Sequence edits in a minibinder against bacterial ribose-5-phosphate isomerase

The target is bacterial ribose-5-phosphate isomerase: MRLVIGADHAGFEAKEKLKKFLQGLGHEVSDFGCYSTDPVDFPDVALLVGEAVRKKEFDRAVLVDGFNGAMPLAANKLAGIRAVAAYDIISARFAAAHEDCNVLCLGGKTHGELALQEMLKVWLNTPFEGGKYQKRLDKITAIEQRCC

The starting minibinder is: SRRERARRYREVARAIRAIVRIFEGDGPPREKFRRALRYVDRKEREGLLSEEDARALKSLAQAMQIAALHGDPDGWRERGKRKARRILERIAQ

Here is the predicted structure of the unmutated complex.
């Protein structure tokens, strides 16, 4: 799968480990920063990553901040982005199954590397169920169009 | 060694000039950033840039893209000059 990954400084170290993990699973992973622990404003990263997914240049994205509130907040301002914060296997699974999540958001300071890796695997391997869940997502699309 | 440091300096300076040339060209800042990333990734794969230097150059390109996106259209030049100077000074010490 063609993936893009991004983080602010608080998520940088986790992002580096998750990039290697995803590459080890055989995914093509592009890294849109940040590239050190120097401060970076999370909206700037979320915009760059989200635009690439919205334009279909990548299939899905991973965004990492410290505590998993900032990246989904910023990314969800972009029409066509369905960014979901995952905190466990259950939220990661239903991000895929019910929300057709195209941007999974993770907290680099709230979870250890193994937990984050398992959330990624579940999200990447769980198909969207469609049906009534698609109808609910269409209502989100209508909200986006009304606000533009 | 001194010879190794001089080679490292030249390769990083060459990469900085390439990134600046990308940002002087046409197109939106996000596309310029992506071209800069591809350039740096290629040079790292070719063994011409270390992982450390590749990260510094990507941080440079990111700072330039953000400045171009949010500030004065020419703000990326000043931001880029400052960051590039710091990178090269660190190598030269």
């Amino acid at each position: 799968m063609r993936l893009v990954i991004g983080a602010d400084h608080a998520g940088f170290e986790a992002k580096e480990k998750l990039k290697k993990f995803l590459q080890g699973l055989g995914h093509e992973v592009s890294d849109f920063g940040c590239y050190s622990t120097d401060p970076v404003d999370f909206p700037d990263v979320a915009l760059l990553v989200g635009e690439a997914v919205r334009k279909k240049e990548f299939d899905r994205a991973v965004l990492v901040d410290g505590f998993n509130g900032a990246m989904p907040l910023a990314a969800n301002k972009l029409a066509g982005i369905r960014a979901v914060a995952a905190y466990d296997i259950i939220s990661a699974r239903f991000a895929a199954a019910h929300e057709d999540c195209n941007v999974l958001c993770l907290g680099g300071k709230t979870h250890g590397e193994l937990a984050l890796q398992e959330m990624l695997k579940v999200w990447l391997n769980t198909p969207f169920e469609g049906g009534k869940y698609q109808k609910r997502l269409d209502k989100i699309t209508a909200i986006e169009q009304r606000c533009c | 060694s001194r010879r190794e440091r001089a080679r490292r300096y030249r390769e990083v300076a060459r990469a900085i000039r390439a990134i600046v040339r990308i940002f002087e060209g046409d197109g939106p800042p996000r596309e310029k950033f992506r071209r800069a990333l591809r350039y740096v990734d290629r040079k790292e794969r070719e063994g011409l840039l270390s992982e450390e230097d590749a990260r510094a150059l990507k941080s440079l390109a990111q700072a330039m893209q953000i400045a171009a996106l949010h500030g004065d259209p020419d703000g990326w030049r000043e931001r880029g000059k400052r960051k590039a100077r710091r990178i090269l000074e660190r190598i030269a010490q």

All structures and binding effects described here are computed predictions, not measurements.

The first variant, F33V/L69F, ranks far worse than the starting design, which remains the parent sequence. F33, on binder helix 2, lies against target F32, Y35 and L48, whereas valine only grazes L48. On helix 3, L69 brushes target L47, but phenylalanine finds no steady partner, and the binder shifts on the target. Losing the ring at 33 is a plausible cause, although this variant cannot separate the two edits.

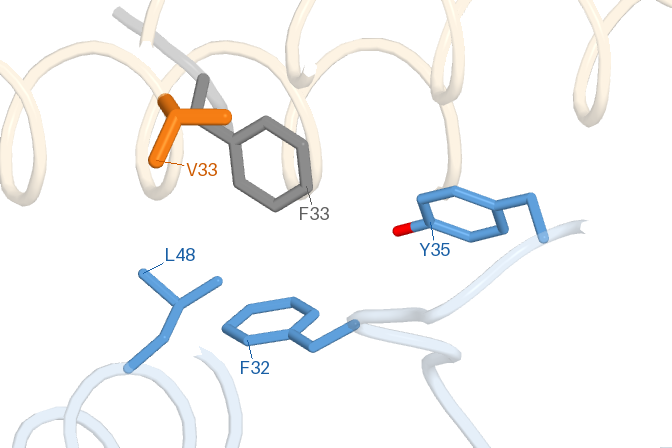
F33V is shown with target F32, Y35 and L48, with the old side chain gray, the new one orange and target residues blue. Dashes in these pictures mark polar contacts in a single prediction; a bond that most other predictions lack is treated as absent in the text.

P28S is predicted to improve binding and becomes part of the parent sequence. Neither proline nor serine at this binder loop position makes steady contact with the target. Elsewhere, binder R30 gains target A52, binder Q65 gains target L48, and binder E31 no longer sits near the like-charged target E57. A more flexible loop may let helix 2 settle more comfortably.

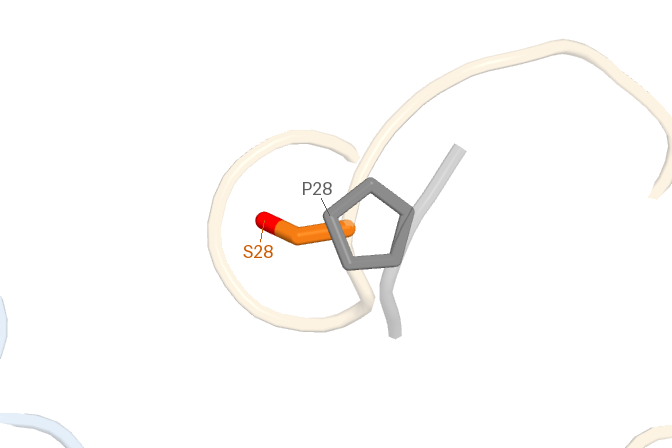
P28S is shown, with no target residue close enough to be drawn.

R30P is computed to be strongly unfavorable and is dropped. From helix 2, the arginine stretches along target L48, E51, A52 and K55 and forms a salt bridge with E57. Proline keeps only L48. It probably lacks the reach to cover this surface, and it may also strain the helix.

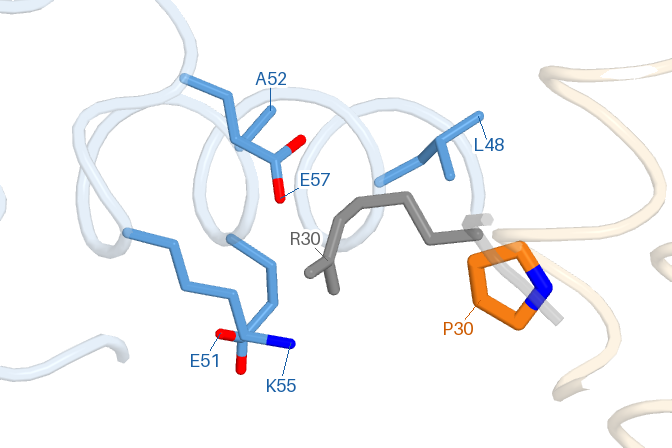
R30P is shown with target L48, E51, A52, K55 and E57.

With R82E, predicted binding is essentially unchanged, so the parent sequence keeps arginine. This helix 4 position has no lasting target contact with either side chain, which likely explains why even a charge reversal matters so little.

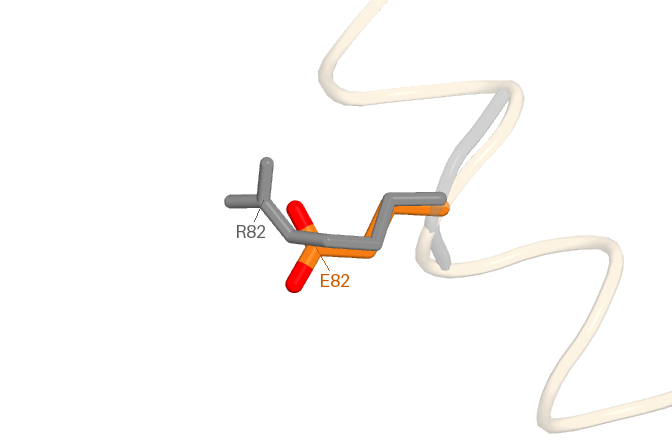
R82E is shown, with no target residue near enough to appear.

K58M ranks worse and is not kept. Both side chains rest against target Y35 from helix 3, so that contact does not explain the difference. In the variant, binder R55 comes near target K19, and repulsion between these positive charges may contribute.

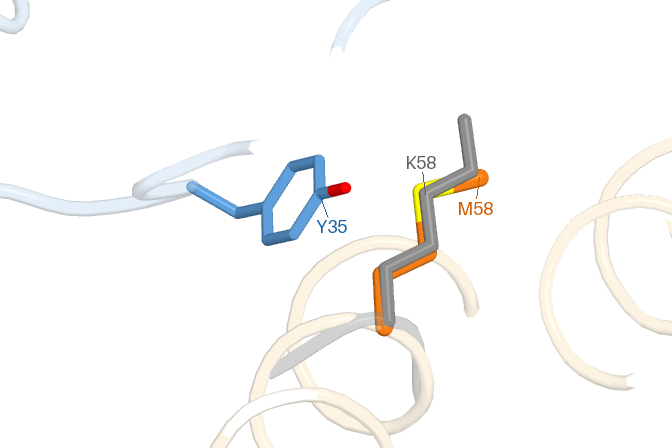
K58M is shown beside target Y35.

F33L is predicted to impair binding severely, and phenylalanine stays. Leucine holds on to target L48 but loses F32 and Y35. Binder R30, Q65 and L69 also lose contacts, although binder L37 gains target Y35 and binder E51 pairs with target K20. Hydrophobicity alone seems insufficient at 33, where a broad ring can meet the target's own aromatic side chains.

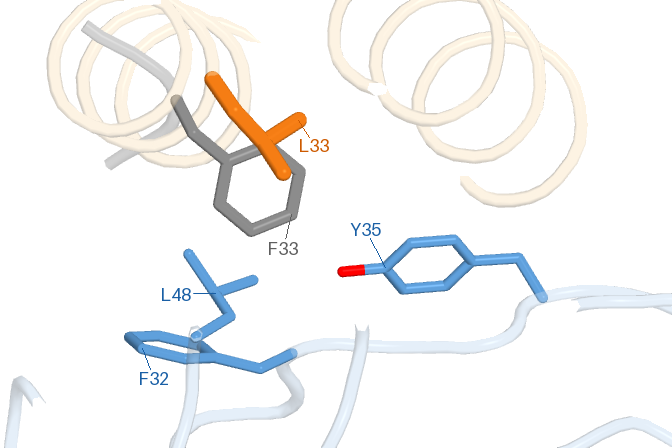
F33L is shown with target F32, Y35 and L48.

The double edit R30P/Q65L ranks far worse and is discarded. Proline now retains none of the arginine's target contacts, while position 65 on helix 3 touches target L48 as either glutamine or leucine. Binder R34 loses target F58, and binder L69 loses target L47. Since R30P alone is already very costly, the result says little about Q65L.

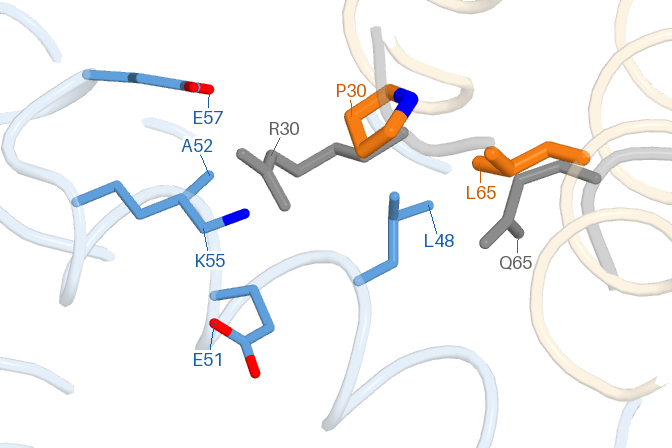
R30P/Q65L is shown with target L48, E51, A52, K55 and E57.

R55K is computed to be roughly neutral and is not adopted. Lysine preserves the salt bridge from helix 3 to target E16, though binder Q65 slips off target L48. One long, positive side chain apparently stands in for the other.

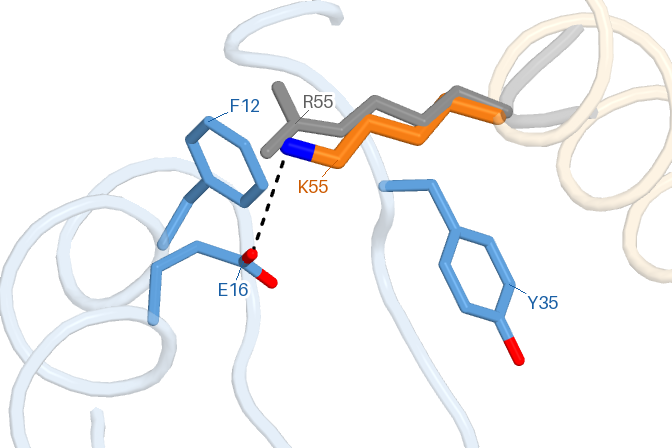
R55K is shown with target F12, E16 and Y35.

I66K is predicted to diminish binding, so isoleucine remains. On helix 3, I66 leans against target D44. Lysine might be expected to pair with that carboxylate, but it makes no stable target contact. Binder R30 also loses target A52 and its salt bridge to E57, and binder F33 loses target F32. A nearby opposite charge does not guarantee an ion pair.

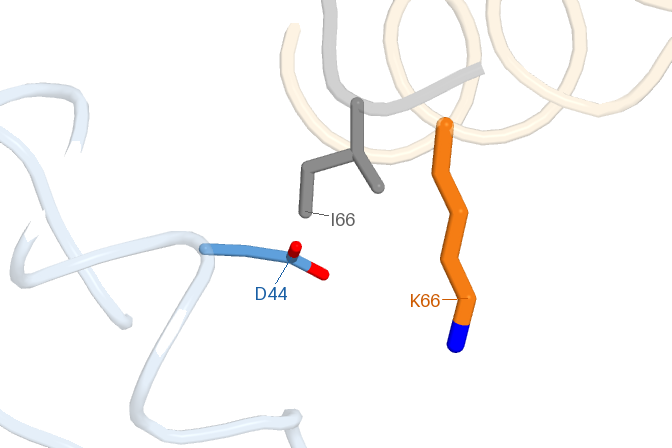
I66K is shown beside target D44.

R30L is computed to be favorable and joins P28S in the parent sequence. Leucine gives up the salt bridge and the contacts with target L48, E51 and K55, and sits against target F32, A52 and E57. Binder Q62 and L69 gain target L48, while target Y35 loses binder F33 and gains binder R55. A compact hydrophobic side chain seems to suit this partly nonpolar patch, and it may let helix 3 seat better.

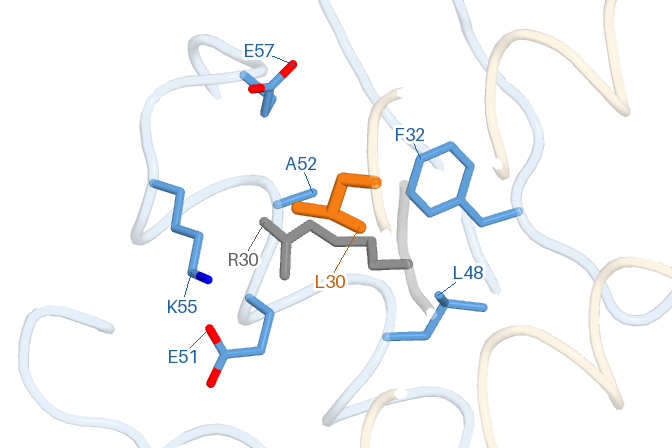
R30L is shown with target F32, L48, E51, A52, K55 and E57.

I66R/L69S ranks about level with the parent sequence and is not carried forward. Position 66 trades target D44 for P39 and D41, with the arginine forming a salt bridge to D41. At 69, serine gives up target L47 and L48 and only skims D41 and D44. The binder shifts, bringing its L30 onto target D44 and L47. The new contacts may offset the lost ones in a different but comparable arrangement.

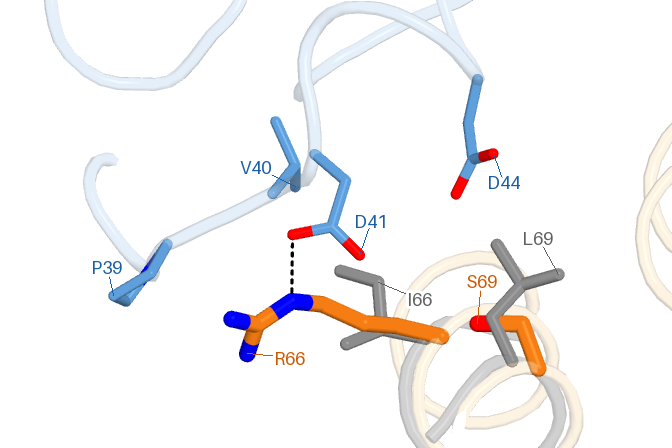
I66R/L69S is shown with target P39, V40, D41 and D44, with the old binder laid onto the new pose.

R55L is predicted to diminish binding sharply and is rejected. Leucine still touches target Y35 but cannot form the salt bridge to E16, and binder Q62 loses target L48. Given that lysine is tolerated, the likely problem is the loss of positive charge near the glutamate.

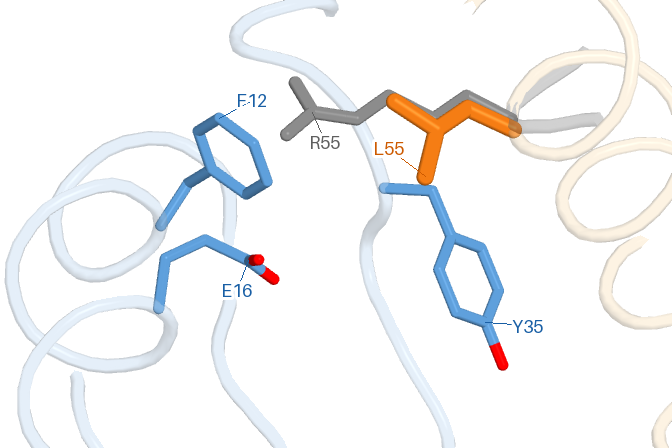
R55L is shown with target F12, E16 and Y35.

L69G is computed to be highly unfavorable, leaving the parent sequence as it is. Leucine covers target L47 and L48, but glycine has no side chain to do so, and binder Q62 again loses L48. Unlike I66R/L69S, this variant gains nothing in return. Uncovering the hydrophobic patch probably hurts, and glycine may also loosen helix 3.

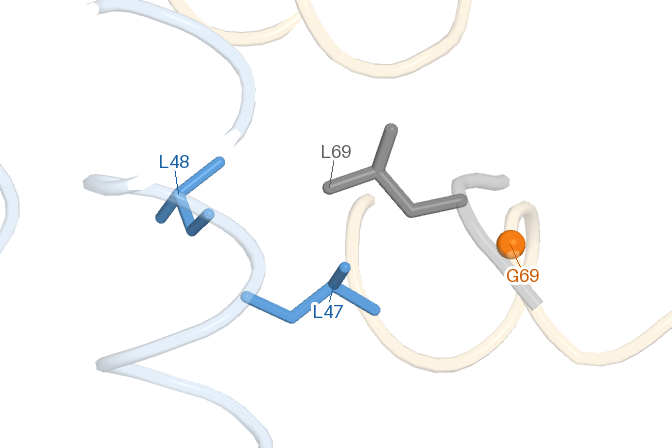
L69G is shown with target L47 and L48.

Q65I/A68I is predicted to boost binding, and both edits enter the parent sequence. I65 meets target L48 just as glutamine does, but offers it a wholly nonpolar surface. Position 68, also on helix 3, has no steady target contact before or after, and binder Q62 loses target L48. A better hydrophobic match at 65 is a reasonable guess, but neither edit is tested alone.

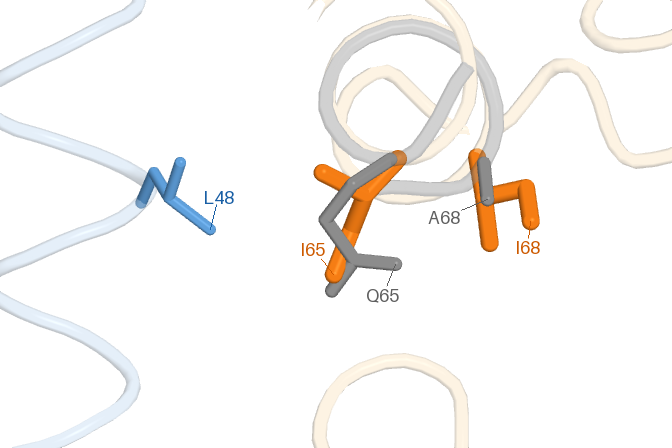
Q65I/A68I is shown with target L48.

L30W ranks worse, so leucine stays. In the current parent sequence, L30 contacts target A52 and K55, and tryptophan adds F32, E51 and E57. However, binder R55 loses both its salt bridge to target E16 and its hydrogen bond to the backbone of target Y35. The bulky ring may gain local contact at the expense of the fit elsewhere.

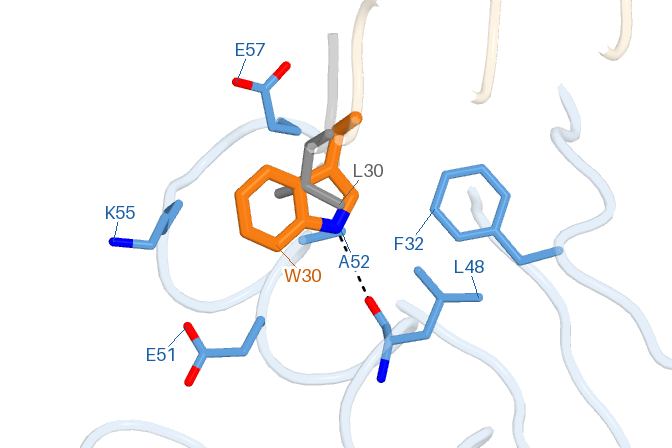
L30W is shown with target F32, L48, E51, A52, K55 and E57.

R55K, tried on the updated parent sequence, makes little difference to predicted binding and is not retained. This time lysine lies against target Y35 without arginine's hydrogen bond to that residue's backbone or its salt bridge to E16. The contacts do not explain the tolerance, though a positive charge in the area may matter more than a particular bond.

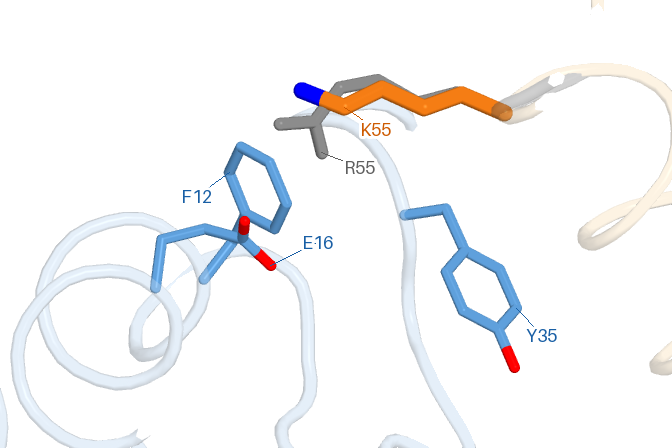
R55K is shown in the updated parent sequence with target F12, E16 and Y35.

F33Q is predicted to impair binding greatly and is set aside. Glutamine still reaches target F32 and L48, but places a polar amide against these nonpolar side chains. Binder R34 loses target F32 and F58, and binder R55 loses its hydrogen bond to target Y35. Touching the same residues is apparently not enough without the ring's shape and chemistry.

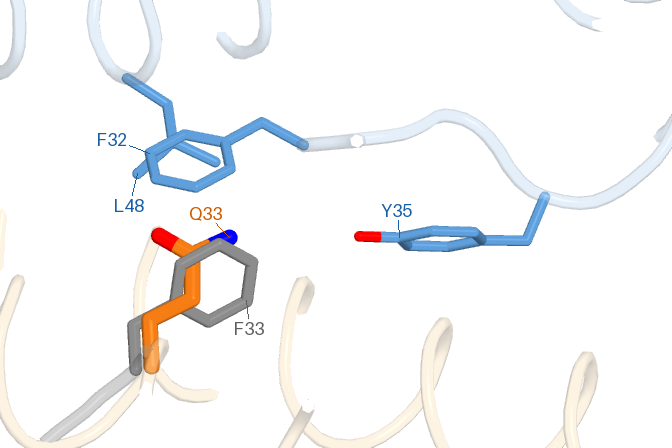
F33Q is shown with target F32, Y35 and L48.

The best design carries P28S/R30L/Q65I/A68I, ranks far better than the start and has a confidently predicted interface. Its sequence is: SRRERARRYREVARAIRAIVRIFEGDGSPLEKFRRALRYVDRKEREGLLSEEDARALKSLAQAMIIAILHGDPDGWRERGKRKARRILERIAQ

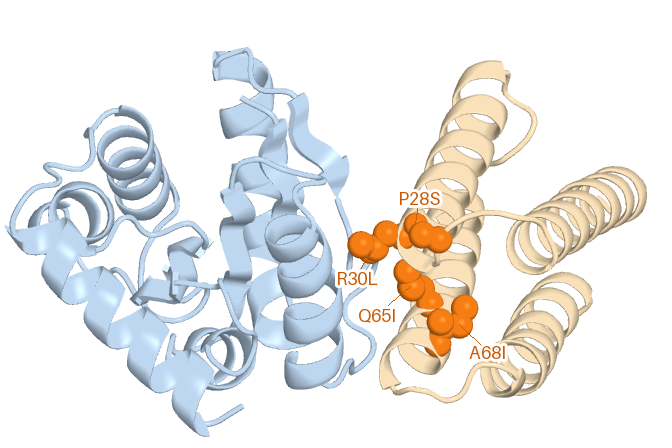
The whole final complex is shown with the target pale blue, the binder pale orange and the side chains that differ from the start as orange spheres.

The predictions favor a binder that uses helices 2 and 3 to cover target F32, Y35, L47 and L48. On helix 2, they favor phenylalanine at 33 against target F32 and L48, and a medium-sized hydrophobic residue at 30, where leucine outranks arginine and tryptophan. On helix 3, they favor leucine at 69 over target L47 and L48, isoleucine at 66, lysine at 58 beside target Y35, and either arginine or lysine at 55 near target E16. Isoleucines at 65 and 68 are favored as a pair, and serine at loop position 28 appears to help indirectly.

The modelled interface also includes binder R34 paired with target E57, binder L37 against target F32, and hydrogen bonds from binder Q62 to the target F32 backbone and from binder H70 to target D44, although no variant tests these positions. The predictions argue against smaller or polar residues at 33, proline or a bulky ring at 30, glycine at 69, lysine at 66, and replacing the positive charge at 55 or 58 with a nonpolar side chain.